Mutations in a minibinder designed against a Sphaerisporangium I36 peptidase inhibitor

The binder covered a surface of strands and loops on a family I36 peptidase inhibitor from Sphaerisporangium, where tyrosines, an isoleucine and an arginine lay beside glycine-rich turns. All structures and binding effects described here were predicted by computation, and none was measured.

Target sequence: MVLSAASLAVSTGVLGMGTAHAAYSECNSSPQRLCLWDGSNGTGAKYEYGGDWSGCVNVVSTWNDRISSAYNRMSIPVTLYQHANCSGGISYFRQGISGNVGGGIGNKVTSIWFGY

Starting binder, 75 residues: MTKEELIDGIYERLKARGLEALAEALKDGGDNAGLVLAFVDHVIYHGLPITRESVRAFLSRFDEETVRIFYDALA

The two are predicted to dock like this:
């Protein structure tokens, strides 16, 4: 019988509980930064904007329409925008706020406004 | 409603409610509340009065769909 369809899933990363629990905690505050994830609740791949940022920044093409959650560890608020050049729908993240992208624009974020 | 009519309506709703009452009411942080909270933070940080001009200036960076969401959030 050759039905040893044993899944060769190498389970080295199977302990995802610690990963999920630590996801937002992986966003360091020194230096200040905005952390973004392509999964909800701080899961998945991460992209960071570290240091001092201001004004409108278009998301790099490899991260366009992927952002699902964020943690704002900057000293200013940030606004996530649906369209380029800070236009369209928004999701607003005050200093210290983490959570899933709101405003109906999860996985649709194209630009970010840093500041008030 | 046109974008200009929405902006005028937003101004009247903001004027009626006042900044402190808006900030307190928005602590729950619902999706529609986030846009109103961004406005409150903006005017407080910059020391701006709530006038038709300051409301229009803030809303000029948003499209009509976003302005409508803002208007509806102040209902």
């Amino acid at each position: 019988m050759v039905l040893s369809a044993a899944s060769l899933a190498v389970s080295t990363g199977v302990l995802g509980m610690g990963t999920a629990h630590a996801a937002y905690s992986e966003c360091n505050s020194s230096p200040q930064r905005l952390c973004l994830w392509d999964g909800s609740n701080g899961t998945g791949a991460k992209y960071e904007y570290g240091g001092d940022w201001s004004g409108c920044v278009n998301v790099v093409s490899t991260w366009n329409d992927r952002i699902s959650s964020a943690y704002n560890r900057m000293s200013i608020p940030v606004t996530l925008y649906q369209h380029a050049n800070c236009s369209g729908g928004i999701s607003y993240f005050r200093q210290g706020i983490s959570g899933n992208v709101g405003g109906g624009i999860g996985n649709k974020v194209t630009s970010i406004w840093f500041g008030y | 409603m046109t974008k200009e009519e929405l902006i005028d309506g937003i101004y009247e709703r903001l004027k009626a409610r006042g900044l402190e009452a808006l900030a307190e009411a928005l602590k729950d942080g619902g999706d529609n509340a986030g846009l109103v909270l961004a406005f409150v933070d903006h005017v407080i940080y910059h020391g701006l009065p709530i006038t038709r001009e300051s409301v229009r200036a803030f809303l000029s960076r948003f499209d009509e769909e976003t302005v409508r969401i803002f208007y509806d959030a102040l209902a």

The binder's third helix, which included Asp31 through His46, supplied most of the starting interface, with further contacts from Phe62 in a loop and Thr66 in the fifth helix. Each mutant was made from, and compared with, the best design so far, called the reference. All mutations were in the binder.

(1) L35F/Y45L replaced Leu35, which rested on target Ile90, and Tyr45, which lay against target Tyr116. The predicted result was a large decline in binding. The mutant could not be placed reliably on the target, and the loss could not be assigned to either mutation.

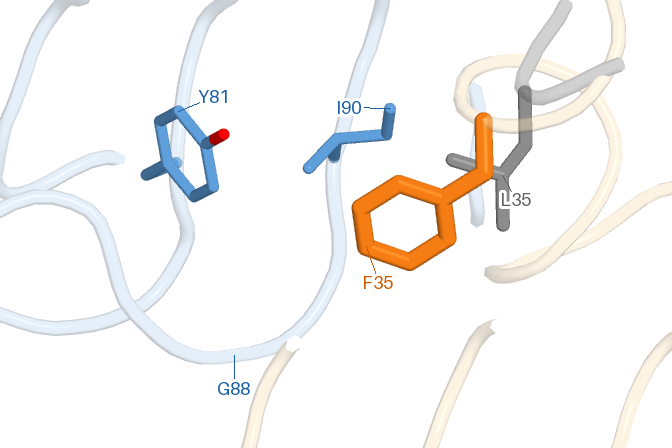
L35F with target Tyr81, Gly88 and Ile90; in all close-ups the old side chain is gray, the new one orange and target residues blue. Throughout, dashed lines are the polar contacts of just the one model drawn; only those that persist from model to model count as bonds in the text.

(2) Y45G removed the ring that met target Tyr116. The target was predicted to be held more weakly. Gly45 made no lasting contact, and binder Asp41 also left Tyr116. Binder His42 reached target Tyr92 and His46 reached Tyr116, but these gains apparently did not make up for the missing ring.

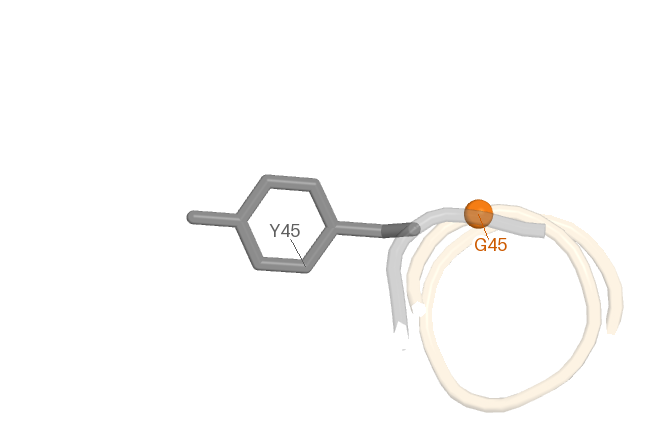
Y45G, with the old binder laid onto the new pose and no target residue close enough to be drawn.

(3) G34I added a branched side chain where glycine only grazed target Tyr92. Introducing it sharply lowered predicted binding, and no dependable complex emerged. The helix may have passed too close to Tyr92 to leave room for isoleucine.

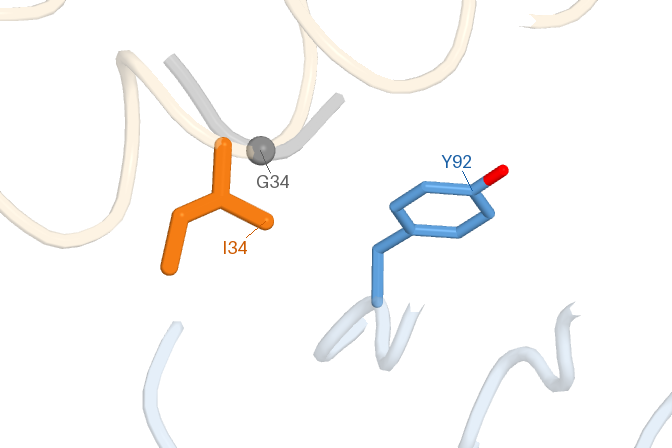
G34I with target Tyr92.

(4) D41H replaced an aspartate that hydrogen-bonded to target Tyr92, formed a salt bridge with Arg94, and lay against Tyr92 and Tyr116. A steep decline in predicted binding followed, and the binder's position became uncertain. Histidine, bulkier and mostly neutral, probably could not stand in for a carboxylate beside the arginine.

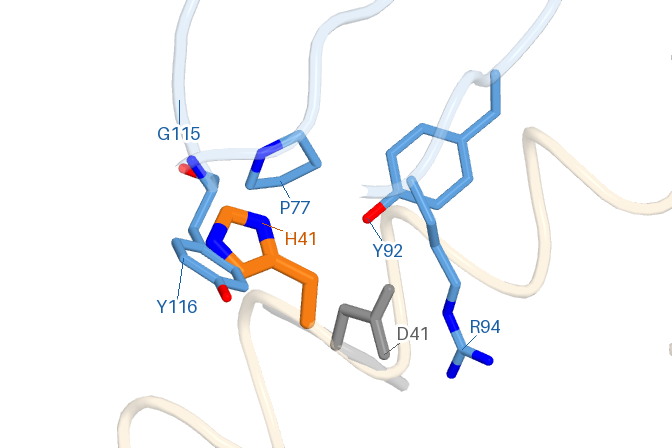
D41H laid onto the earlier design's pose, with target Pro77, Tyr92, Arg94, Gly115 and Tyr116.

(5) L37M/Y45H changed Leu37, which lay against target Tyr92 and Arg94, and Tyr45, which met Tyr116. The target was predicted to be held more tightly, and this mutant became the reference. Met37 and His45 kept the same partners. Flexible methionine may have fitted its site better, while histidine preserved a flat ring beside Tyr116, but neither mutation was tested alone.

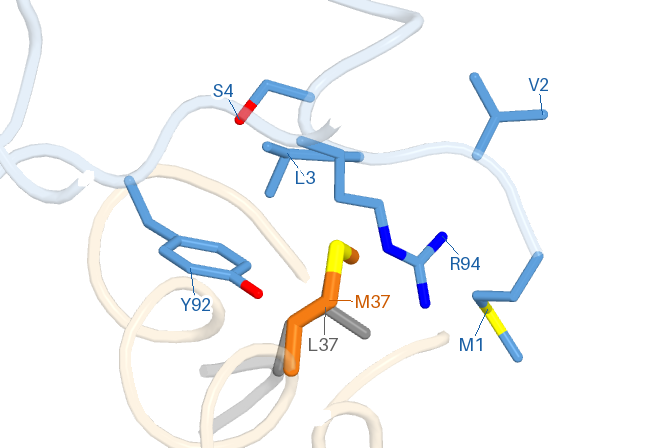
L37M with target Tyr92, Arg94 and the N-terminal residues Met1 to Ser4.

(6) D41Q put an amide in place of the carboxylate that bonded to target Tyr92 and Arg94 beside Tyr116. Introducing it greatly lowered predicted binding, leaving no trustworthy model of the complex. Glutamine can form hydrogen bonds but is longer and uncharged, so polarity alone appeared insufficient.

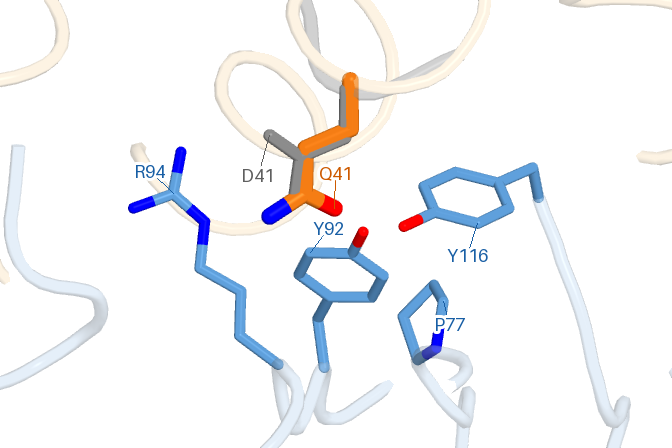
D41Q laid onto the earlier design's pose, with target Pro77, Tyr92, Arg94 and Tyr116.

(7) L35I exchanged the leucine on target Ile90 for its isomer. The result was an improvement in predicted binding, and the mutant became the reference. Ile35 still rested on Ile90, so the contacts did not explain the gain; branching nearer the backbone may have given a closer fit.

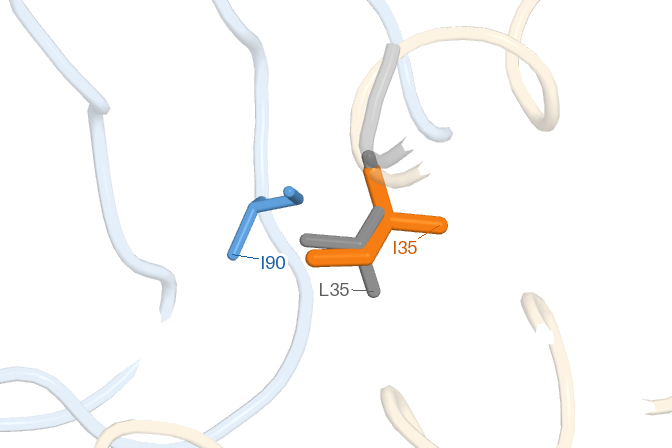
L35I with target Ile90.

(8) D41V placed a nonpolar residue where aspartate engaged target Tyr92, Arg94 and Tyr116. The target was predicted to be held far more weakly, with no reliable binding arrangement. Valine was close to aspartate in size but could supply neither the hydrogen bond nor the salt bridge, which probably accounted for the loss.

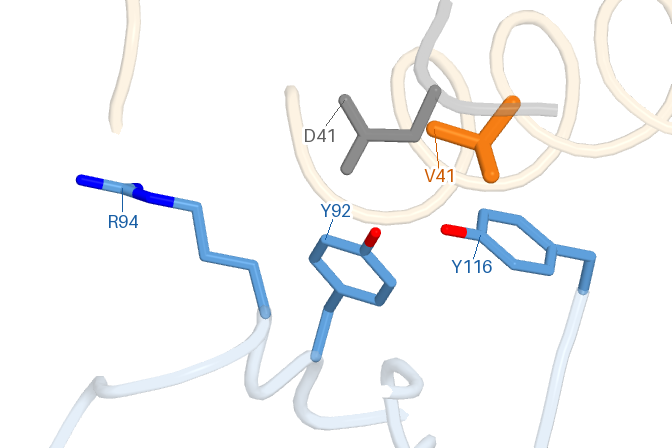
D41V with target Tyr92, Arg94 and Tyr116.

(9) A38L enlarged the alanine that sat against target Tyr92. Introducing it left predicted binding about the same, and the reference kept Ala38. Leu38 touched Tyr116 as well as Tyr92, suggesting that there was room for a larger nonpolar group but little to gain from it.

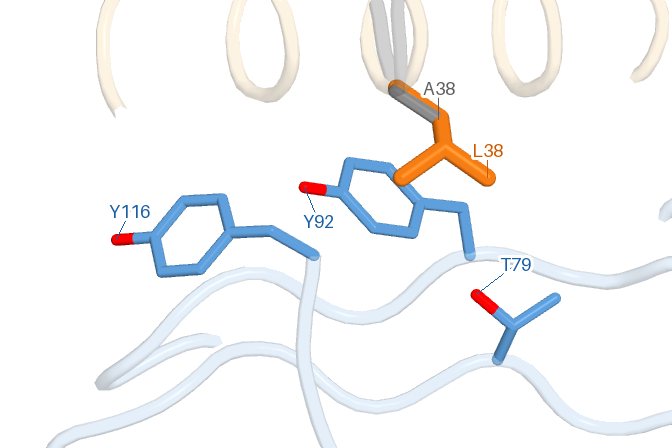
A38L with target Thr79, Tyr92 and Tyr116.

(10) H46F replaced a histidine that only brushed target Tyr116. An improvement in binding was predicted, and the mutant became the reference. Phe46 settled against Tyr116, and its larger, less polar ring probably covered the tyrosine more effectively.

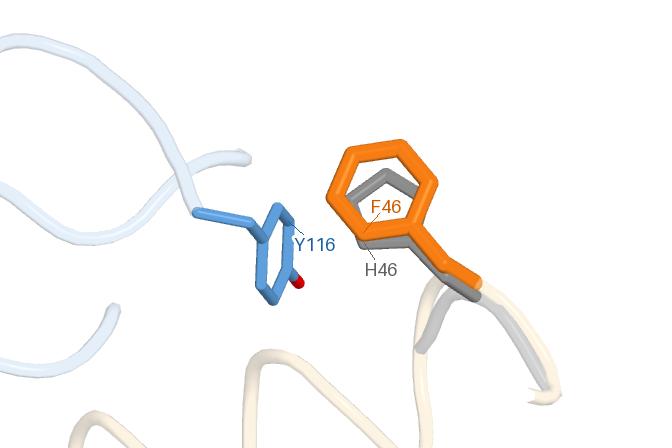
H46F with target Tyr116.

(11) D31G/D41E altered both aspartates at the third helix's interface. Asp31 lay along target Gly102 and Gly103 and hydrogen-bonded to the Gly103 backbone, while Asp41 engaged Tyr92, Arg94 and Tyr116. The target was predicted to be held much more weakly. Gly31 had no persistent contact, whereas Glu41 retained the hydrogen bond and salt bridge. Release of the glycine loop was a plausible cause, although a cost from the longer glutamate could not be excluded.

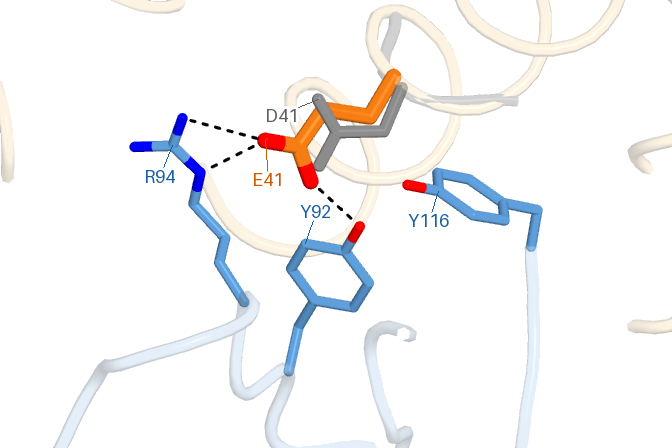
D41E with target Tyr92, Arg94 and Tyr116.

(12) I35L restored leucine where Ile35 rested on target Ile90, now with Phe46 present. Introducing it lowered predicted binding. Leu35 still met Ile90, and binder Thr66 gained a hydrogen bond to the backbone of target Gly88. The contacts did not explain the decline, but it agreed with the preference for isoleucine in mutant 7.

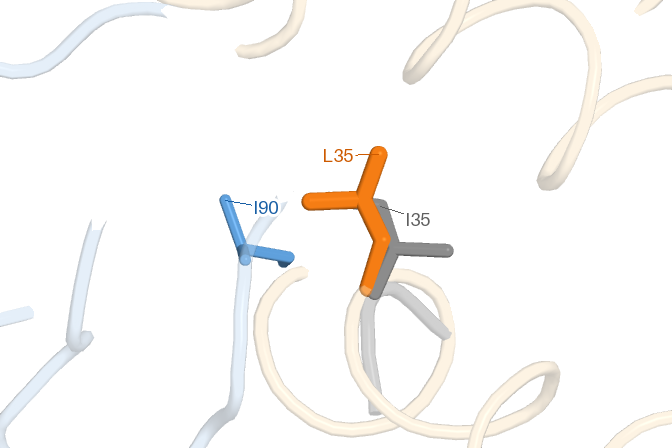
I35L with target Ile90.

(13) F62V shortened the loop residue that lay across target Tyr81 and Ile90. The result was a decline in predicted binding. Val62 made only glancing contact with target Gly88 and was apparently too short to cover the nonpolar patch that the ring had reached.

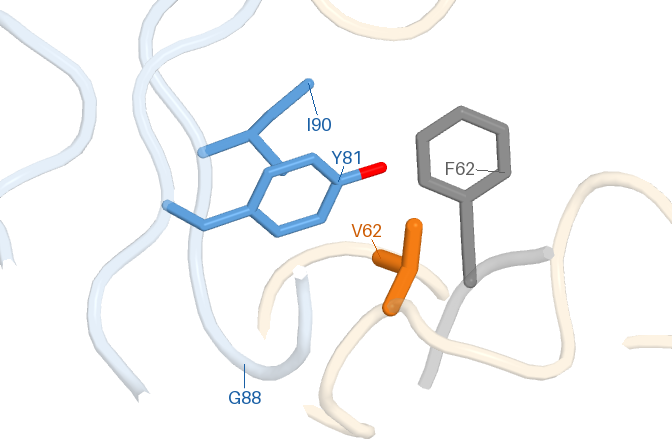
F62V with target Tyr81, Gly88 and Ile90.

(14) F46V replaced the ring resting on target Tyr116 with a small branched group. The target was predicted to be held more weakly, and Val46 made no sustained contact. Together with mutant 10, this suggested that the position needed reach as well as nonpolar character.

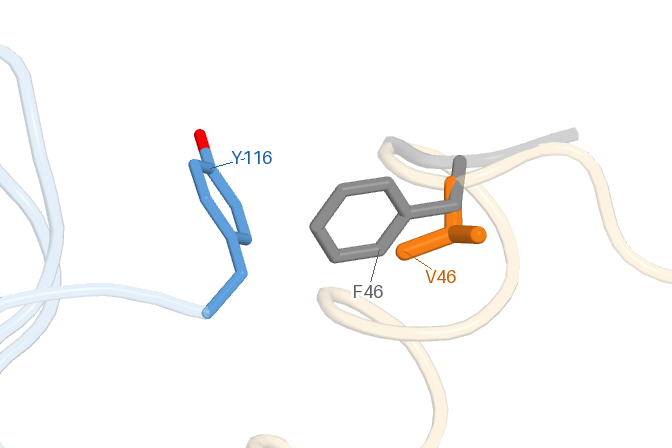
F46V with target Tyr116.

(15) A38N brought a polar amide to the position where alanine met target Tyr92. Introducing it lowered predicted binding. Asn38 stayed against Tyr92 and hydrogen-bonded to target Thr79, while binder Asp31 lost touch with Gly102. Because leucine had been tolerated, size was an unlikely cause; the new bond may not have repaid the cost of shielding an amide from water.

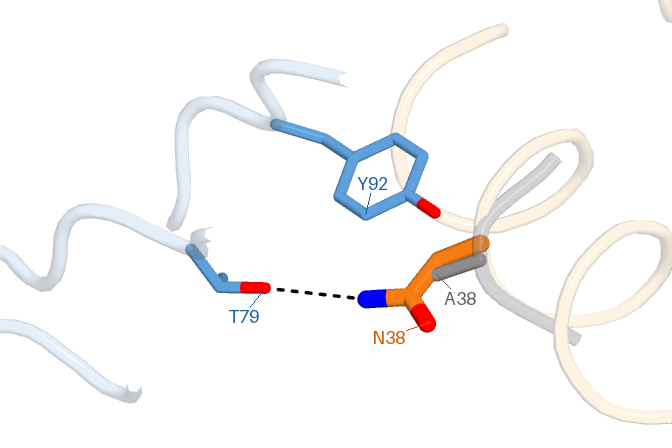
A38N with target Thr79 and Tyr92.

(16) H42Q/H45P changed His42, which skimmed target Tyr116, and His45, which lay against it. A large decline in binding was predicted. Gln42 reached Tyr116 and binder Thr66 hydrogen-bonded to the target's Gly88 backbone, but Pro45 had no steady partner and binder Asp41 lost contact with Tyr116. Proline removed the aromatic ring and may have distorted the helix, though the glutamine could also have contributed.

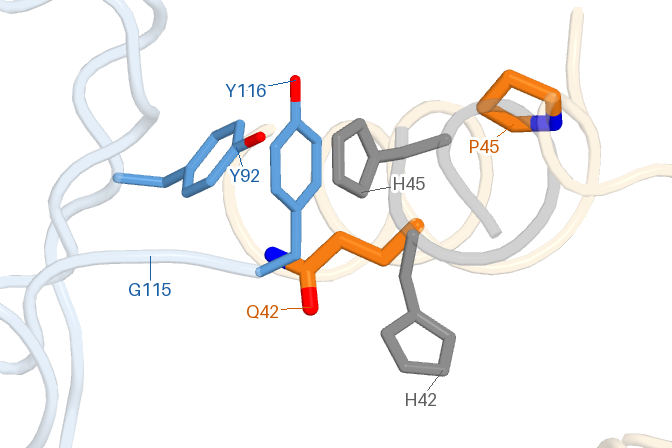
H42Q/H45P with target Tyr92, Gly115 and Tyr116.

(17) H42I changed only the histidine at the edge of target Tyr116. The target was predicted to be held far more weakly. Ile42 pressed against Tyr116, but binder Asp41 no longer did, and Asp31 lost its hydrogen bond to the target's Gly103 backbone. As in mutant 16, closer contact from position 42 coincided with Asp41 leaving Tyr116, hinting that the helix had shifted.

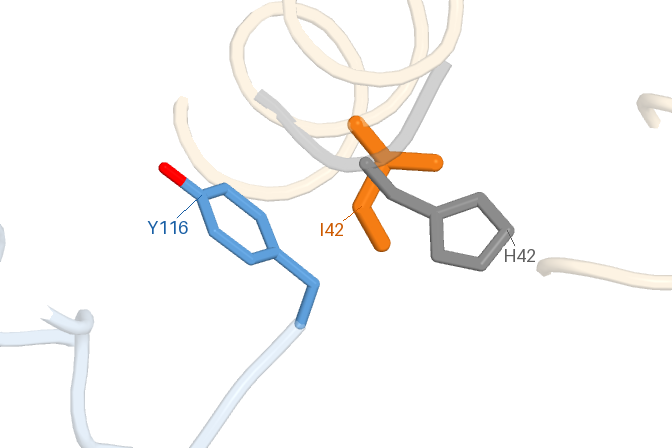
H42I with target Tyr116.

(18) A38M/D41S replaced Ala38, against target Tyr92, and Asp41, which engaged Tyr92, Arg94 and Tyr116. Introducing the pair greatly lowered predicted binding. Met38 touched target Thr79 and Tyr92. Ser41 kept the Tyr92 hydrogen bond and the Tyr116 contact but formed no salt bridge, and binder Phe62 lost target Ile90. The missing charge was a likely cause, although the methionine was not tested separately.

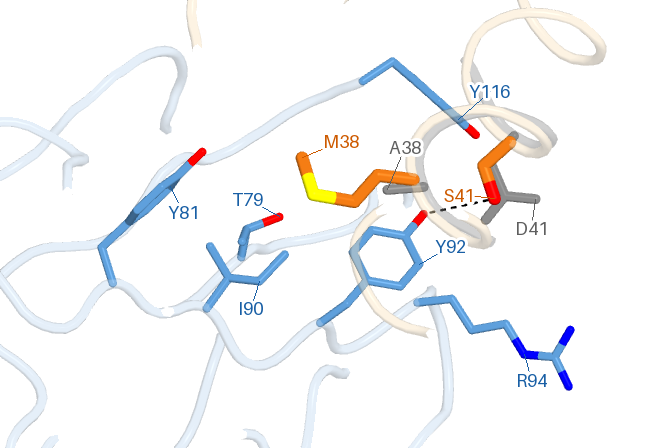
A38M/D41S with target Thr79, Tyr81, Ile90, Tyr92, Arg94 and Tyr116.

(19) D41L/D63E changed Asp41, at target Tyr92, Arg94 and Tyr116, and the loop residue Asp63, which hydrogen-bonded to the backbone of target Gly88. The result was a steep decline in predicted binding, with no credible placement of the binder. Earlier losses at position 41 suggested that leucine could have been enough to cause this, leaving the effect of Glu63 unknown.

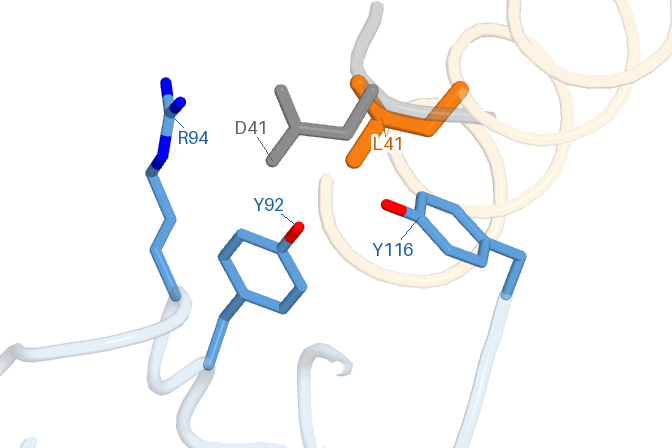
D41L with target Tyr92, Arg94 and Tyr116.

The best design was mutant 10, which carried L35I/L37M/Y45H/H46F. It was predicted to bind far better than the starting design, and its interface was modelled with confidence.

Final binder: MTKEELIDGIYERLKARGLEALAEALKDGGDNAGIVMAFVDHVIHFGLPITRESVRAFLSRFDEETVRIFYDALA

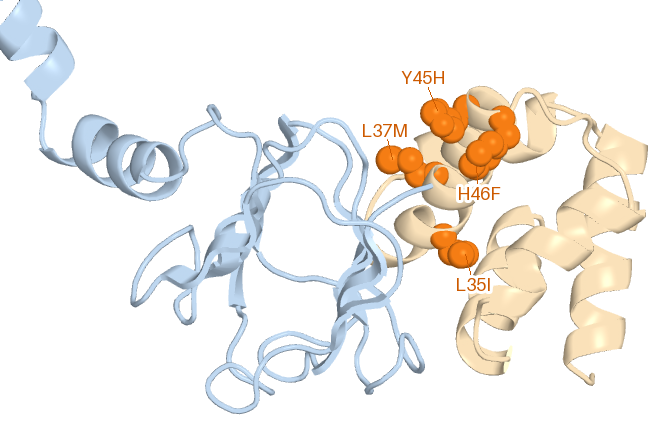
The final complex, with the target pale blue, the binder pale orange and side chains that differ from the start shown as orange spheres.

The predictions favored an aspartate at binder position 41, hydrogen-bonded to target Tyr92 and paired with Arg94. Every mutant that replaced it fared far worse, although glutamate, serine and leucine were tried only alongside other mutations. Around this anchor they favored nonpolar and aromatic cover: Ile35 on target Ile90, Phe62 across Tyr81 and Ile90, and Phe46 with a ring at position 45 against Tyr116. Met37, on Tyr92 and Arg94, and His45 were supported only as a pair. The final model also had binder Asp31, Arg61 and Asp63 hydrogen-bonded to the backbone of target Gly103, Tyr116 and Gly88, respectively, though their separate contributions were not established.

The predictions argued against bulk at binder position 34, against asparagine at 38, where alanine or leucine served, against replacing His42, and against shrinking the rings at 45, 46 and 62. An added contact was no guarantee of better predicted binding, particularly when existing contacts were lost with it.